The target is 2-amino-4-hydroxy-6-hydroxymethyldihydropteridine pyrophosphokinase from Pseudomonadota.

Target sequence: MNTAYVALGANLGDPAATVLAAFAALANLPESRVSHSSSLYRTAPVGLTDQPEFVNAVAELETTLAPEALLAALFDIEERFGRIRAEKNGPRTLDLDLLLYNDQFIDLPRLTLPHPRLHLRAFVLQPLAEIAPRLAIPGRGTVAAWLPAVANQGIVRL

Starting binder sequence: QNLSEEDMSRFVEYLELLEMLKEYLKKKGNRLNKKAVKYAKEKLEKMEASTPEQRQIKREIEELIEKYGDEDGDDDDDEDFEDFVRRYYRH

This is the structural model for those sequences.
């Protein structure tokens, strides 16, 4: 049994409902269960600010799926949630990101763990700190130690 | 090293811009299109670099623009860059 952390995000349609439905989809993954779910958080967009606000959360999974199989299953969930516009590159209704898989370092073309940006994002760190307050990021220190560095990012627990 | 939350927050913000540009360059064969150069220059203009680490990141971004900037190129890539930025910061 392995421990994995997955970030959930949505900012289109009814994003809170989307994230709640995504937790249910994660609970239905094969060889897996959701051991902890964070609160939902409303967050300000970063980078391009002409977007609707996001709703973000994090799930802790217990799984026997290998990292690449878990990533593929997450992609399948994203595809089932679809896109708001029927364009090939239209924005997704749901984003799922694999953050951590045990304490493994993975560096593959489609999968880098620890997620290369998790320690830079309040919308990941704050939900992680809620459900795993002593969590260490392999090679980078603890989630809690990084929270002050993202204090300027807008985030509110719902 | 007595870094404030503000110094650490600026460091994180600037580092993420640098890493986004490096990832875009990797995807696009070491070319920053006109929209990417404009975006990066606008961010640089607003950067307050009060620590050595912040100043180093600012210099690195400037060097990427100088080395890989294609300001005379067509605008046909503009949607691609904005889509890339949107996806980068969502993930």
């Amino acid at each position: 049994m392995n421990t994995a952390y997955v970030a959930l995000g949505a900012n289109l349609g009814d994003p809170a409902a989307t994230v709640l439905a995504a937790f249910a989809a994660l609970a239905n993954l094969p060889e897996s269960r959701v051991s902890h779910s964070s609160s939902l958080y409303r967050t300000a967009p970063v980078g391009l600010t002409d977007q609707p606000e996001f709703v973000n959360a994090v799930a802790e999974l217990e799984t026997t799926l290998a990292p690449e199989a878990l990533l593929a299953a997450l992609f399948d969930i994203e595809e089932r949630f679809g896109r708001i516009r029927a364009e090939k590159n239209g924005p997704r209704t749901l984003d799922l990101d694999l953050l951590l898989y045990n304490d493994q370092f993975i560096d593959l073309p489609r999968l880098t763990l620890p997620h290369p940006r998790l320690h830079l994002r309040a919308f990941v760190l704050q939900p992680l700190a809620e459900i795993a307050p002593r969590l260490a990021i392999p090679g980078r220190g603890t989630v809690a130690a990084w929270l002050p560095a993202v204090a300027n990012q807008g985030i509110v627990r719902l | 090293q007595n870094l404030s939350e503000e110094d650490m927050s600026r460091f994180v913000e600037y580092l993420e811009l640098l890493e986004m540009l490096k990832e875009y360059l990797k995807k696009k064969g070491n070319r920053l299109n006109k929209k990417a150069v404009k975006y990066a220059k606008e961010k640089l203009e607003k950067m307050e670099a009060s620590t050595p680490e912040q100043r180093q990141i600012k210099r690195e971004i400037e060097e990427l623009i100088e080395k890989y900037g294609d300001e005379d190129g067509d605008d046909d890539d503009d949607e691609d860059f904005e889509d890339f930025v949107r996806r980068y910061y969502r993930h």

All structures and binding outcomes here are computed predictions, not laboratory measurements.

Q: The starting binder is the first reference. Its Leu15 grazes target Leu120, its Glu23 forms a salt bridge with target Arg117, and its Arg87 has no lasting target contact. What does L15F+E23D+R87E do?

A: The mutant is predicted to be harmless, and the reference stays. Phe15 and Asp23 make no lasting target contact, while Glu87 pairs with target Arg92. Gains and losses may cancel.

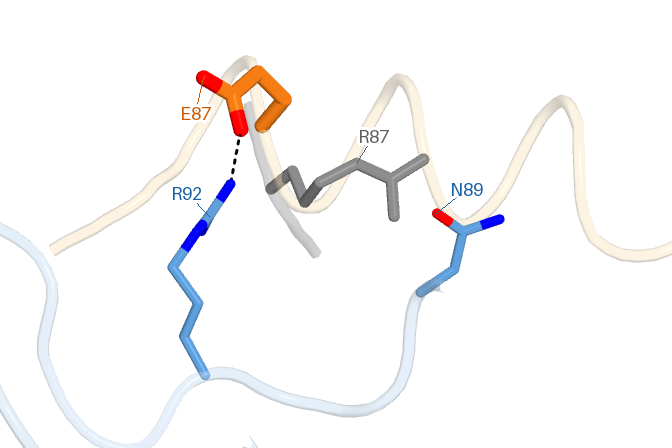
R87E near target Asn89 and Arg92, with the old side chain gray, the new one orange and target residues blue. Each close-up shows one of several predicted models, with close polar atoms joined by dashes; the discussion ignores those that don't recur across predictions.

Q: Binder Glu23 pairs with target Arg117, and binder Arg86 rests on target Leu48 and Gln51. Binder Arg90 hydrogen-bonds to the target's Asn11, touches its Phe54 and pairs with its Asp95. How does E23V+R86K+R90K fare?

A: It is computed to be unfavorable. Val23 only brushes Arg117, Lys86 keeps the old contacts, and Lys90 keeps all but Asn11. The lost salt bridge or hydrogen bond could be responsible.

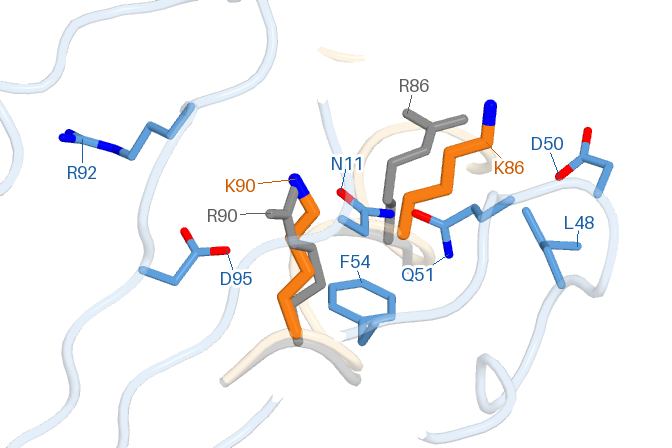
R90K and R86K with target Asn11, Leu48, Gln51, Phe54 and Asp95.

Q: What if R90Y alone replaces the binder arginine that meets target Asn11, Phe54 and Asp95?

A: The swap is expected to reduce affinity. Tyr90 lies against target Pro45, Val46, Leu48, Phe54 and Phe123 and hydrogen-bonds to the Val46 backbone. This added packing apparently cannot replace arginine's polar links to Asn11 and Asp95.

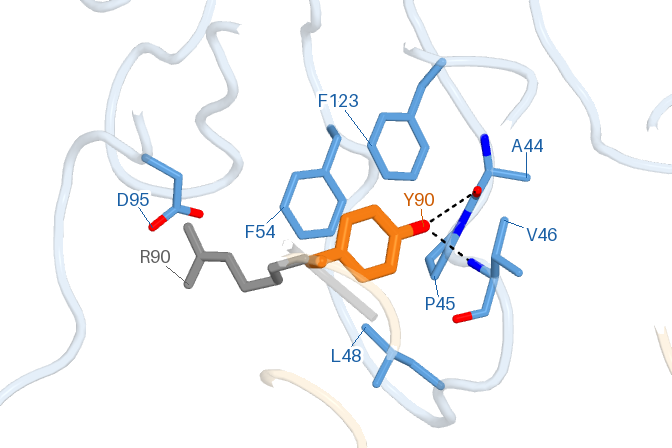
R90Y among target Pro45, Val46, Leu48, Phe54, Asp95 and Phe123.

Q: Binder Tyr88 leans on target Arg117, and its backbone hydrogen-bonds to target Arg121. What follows from Y88S?

A: A large predicted loss. Ser88 bonds to both arginines through its backbone, but the packing is gone and the binder shifts. The ring probably helps seat the binder by giving Arg117 a broad surface to lie against.

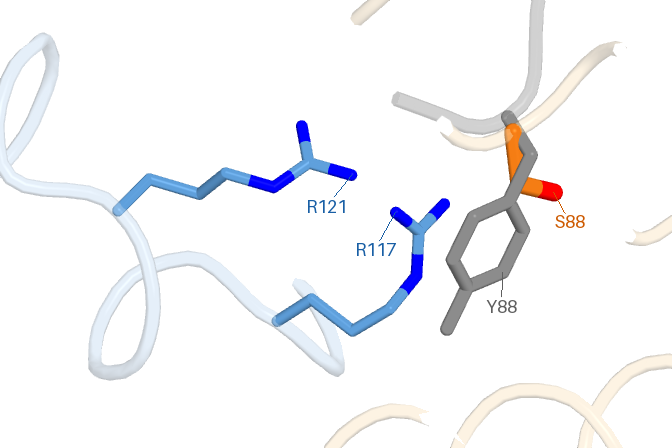
Y88S beside target Arg117 and Arg121.

Q: Glu16, in the binder's first helix, touches target Leu120 and Arg121, forming a salt bridge with the latter. How does E16N compare?

A: It is predicted to diminish binding. Asn16 retains Leu120 but loses Arg121, suggesting that a shorter, neutral amide cannot stand in for the charged glutamate.

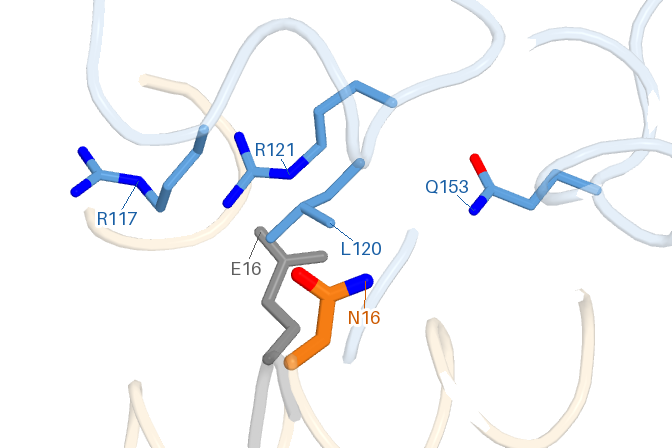
E16N with target Arg117, Leu120 and Arg121.

Q: The binder's terminal His91 contacts target Asp95 and Asp97 and hydrogen-bonds to the latter, while its backbone bonds to target His115 and Arg117. What does H91Q do?

A: This swap is predicted to be harmful. Gln91 trades all those contacts for a backbone hydrogen bond to target Arg121. The histidine ring likely fits against the aspartates in a way that also positions the chain's end.

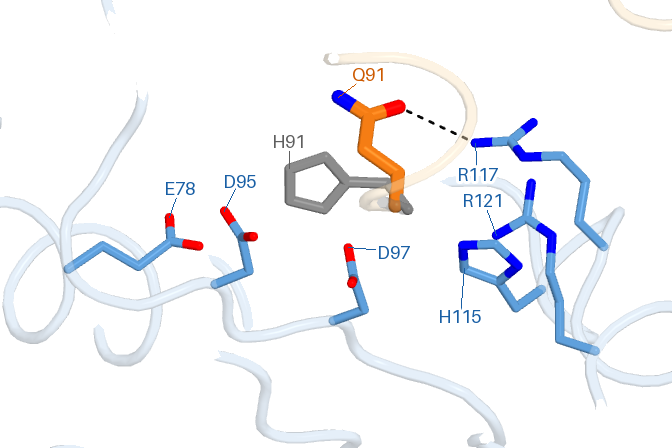
H91Q near target Asp95, Asp97, His115, Arg117 and Arg121.

Q: Binder Tyr89 covers target Val46 and Gly47, with a backbone hydrogen bond to target Arg121. What happens with Y89A?

A: Affinity is expected to fall. Ala89 only skims target Val46, Arg121 and Phe123. A methyl group seems too small to cover the target loop as a ring does.

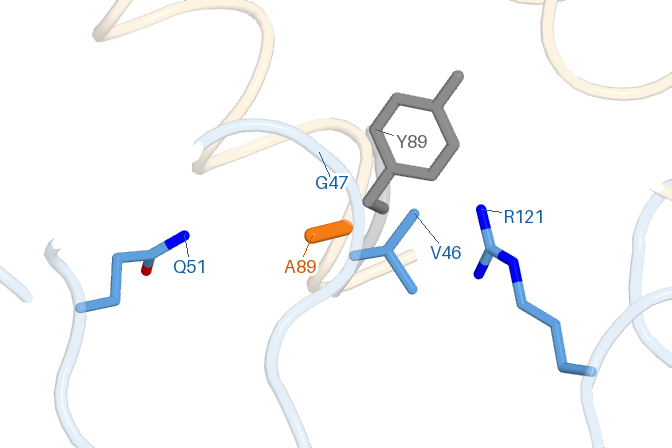
Y89A beside target Val46, Gly47 and Arg121.

Q: Met8, in the binder's first helix, touches target Ala149. What is the effect of M8A?

A: Predicted binding is about the same, so the reference stays. Ala8 still reaches Ala149, which suggests that this contact needs little of methionine's length.

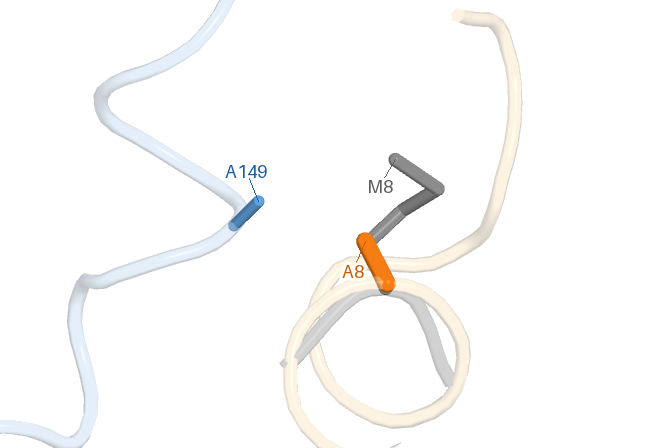
M8A next to target Ala149.

Q: One turn along, binder Val12 sits against target Leu120 and Ala149. How does V12N fare?

A: It is computed to be strongly unfavorable. The binder can no longer be placed reliably, so its new contacts are unknown. A polar amide is plausibly costly to bury against this nonpolar patch.

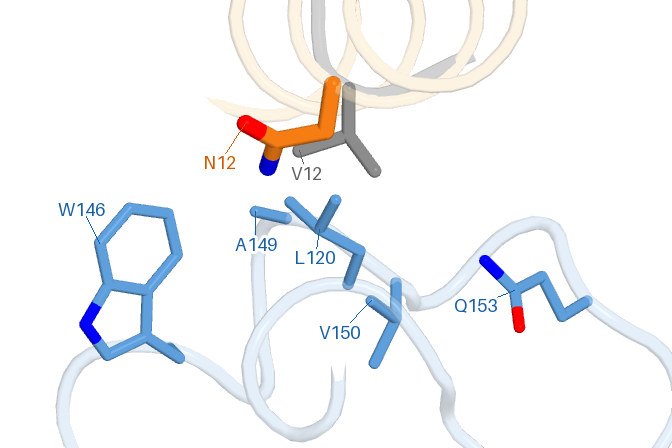
V12N laid onto the reference's pose, near target Leu120, Trp146 and Ala149.

Q: Binder Glu5 touches target Pro148, binder Glu16 meets target Leu120 and Arg121, and binder Tyr88 engages target Arg117 and Arg121. What comes of E5D+E16F+Y88L?

A: The mutant is predicted to diminish binding sharply. Asp5 loses its contact, Phe16 lies against Arg117, Leu120 and Arg121 without a salt bridge, and Leu88 hardly reaches Arg117. The binder shifts, as with Y88S, so losing the tyrosine may contribute, though no swap is isolated.

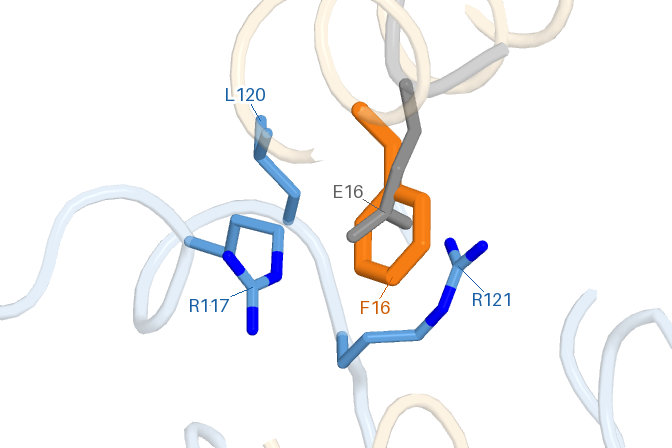
E16F with target Arg117, Leu120 and Arg121.

Q: Binder Ser9 hydrogen-bonds to the backbone of target Ala149 and touches target Asn152. What does S9Q do?

A: It is predicted to boost binding, and this mutant becomes the reference. Gln9 bonds to the backbone of target Pro148 instead, while resting on Ala149 and Asn152. Its extra length probably adds packing without giving up hydrogen bonding.

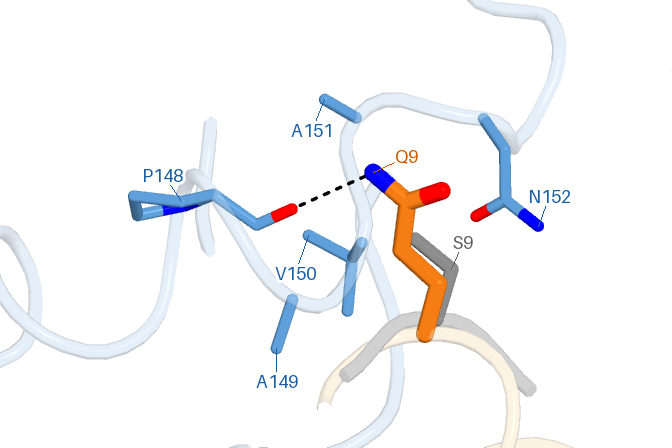
S9Q beside target Pro148, Ala149 and Asn152.

Q: In this reference, binder Val12 touches target Leu120, binder Tyr89 covers target Val46 and Gly47, and binder Arg90 meets target Asn11, Phe54 and Asp95. How does V12L+Y89R+R90H compare?

A: It is expected to reduce affinity greatly. No trustworthy arrangement of the complex emerges, so contacts cannot explain the result. All three positions are sensitive in earlier single mutants, and any could contribute.

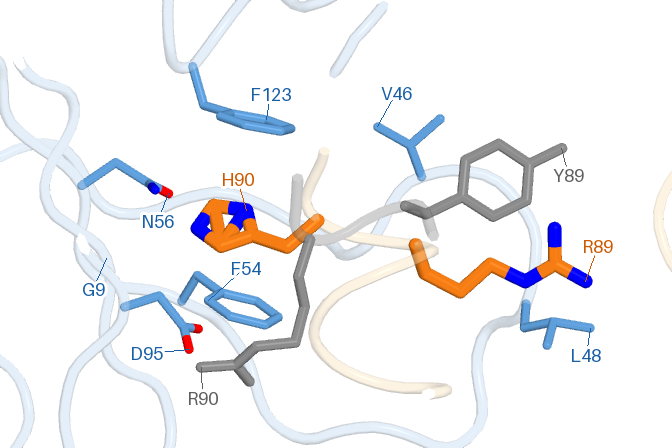
R90H and Y89R with target Val46, Leu48, Phe54 and Asp95.

Q: Binder Leu15 grazes target Leu120, binder Glu82 touches target Leu48, and binder Tyr89 lies over target Val46 and Gly47. What about L15I+E82D+Y89F?

A: Together the swaps are computed to be neutral, and they are not carried forward. Ile15 settles against Leu120, while Asp82 and Phe89 keep the old contacts. Position 89 appears to need its ring more than its hydroxyl.

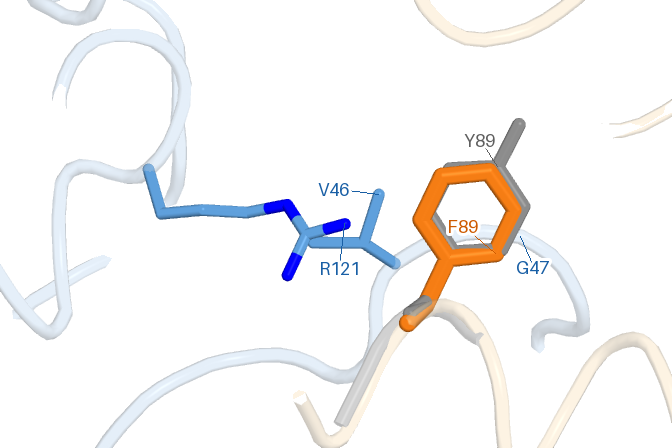
Y89F near target Val46, Gly47 and Arg121.

Q: Binder Glu16 still touches target Leu120 and pairs with target Arg121. What does E16M bring?

A: A predicted loss. Met16 contacts only Leu120. Methionine has roughly glutamate's reach yet loses Arg121 as asparagine does, which points to the negative charge as the useful feature.

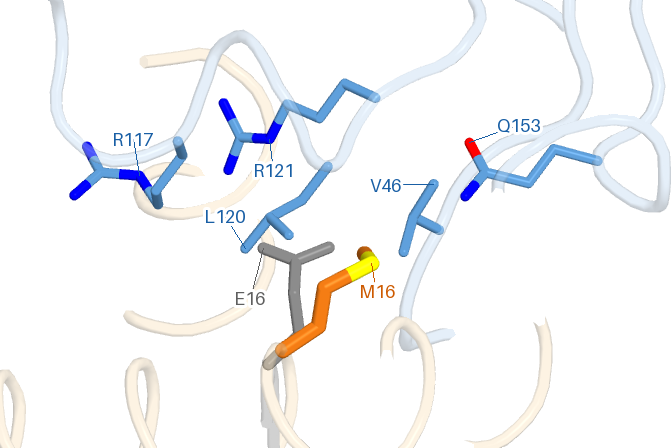
E16M with target Arg117, Leu120 and Arg121.

Q: Binder Ile57, in the third helix, has no lasting target contact. Binder Arg86 touches target Leu48 and Gln51 and, in this reference, pairs with target Asp50, while binder Tyr89 covers target Val46 and Gly47. How does I57A+R86D+Y89F fare?

A: The mutant is expected to enhance affinity and becomes the reference. Ala57 stays off the target, and Phe89 keeps Val46. Asp86 hydrogen-bonds to the backbone of target Leu48 and Thr49 and to the Thr49 side chain. A short carboxylate gripping this loop is a plausible source of the gain, but the swaps' separate effects are unknown.

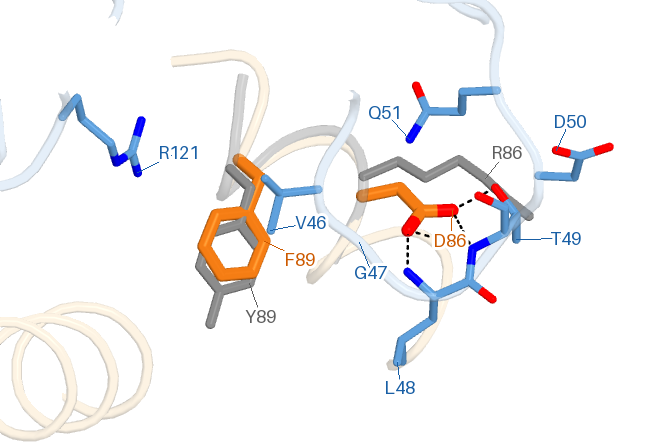
R86D and Y89F along target Val46, Gly47, Leu48, Thr49, Asp50 and Gln51.

The best design overall carries S9Q+I57A+R86D+Y89F and has a confidently predicted interface: QNLSEEDMQRFVEYLELLEMLKEYLKKKGNRLNKKAVKYAKEKLEKMEASTPEQRQAKREIEELIEKYGDEDGDDDDDEDFEDFVDRYFRH

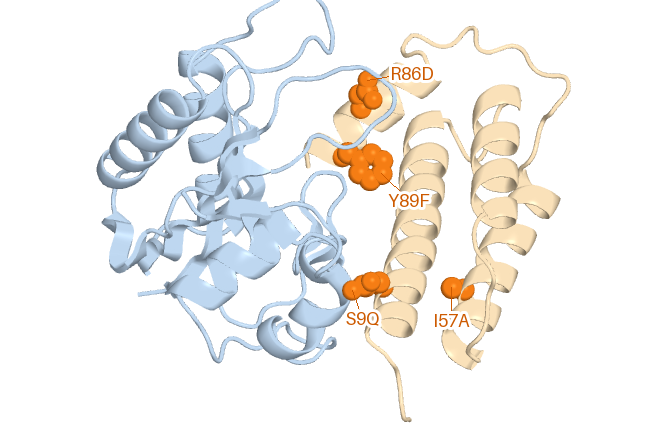
The final complex, with the target pale blue, the binder pale orange and side chains that differ from the start as orange spheres.

The predictions favor a binder that holds this target through its first helix, fourth helix and tail. In the first helix, they favor a long hydrogen-bonding Gln9 by target Pro148, a nonpolar Val12 against target Leu120, Trp146 and Ala149, and an acidic Glu16 facing target Arg121. Binder position 8 tolerates alanine.

At the other end, they favor aromatic rings at binder positions 88 and 89, against target Arg117 and Val46 respectively, with Arg90 reaching target Asn11 and Asp95, and His91 reaching target Asp97. Binder Asp86 looks suited to the target loop around Thr49, though it appears only in combination. The predictions argue against putting a polar amide at 12, removing the charge at 16, trimming either ring, or trading the polar contacts of 90 for bulkier packing.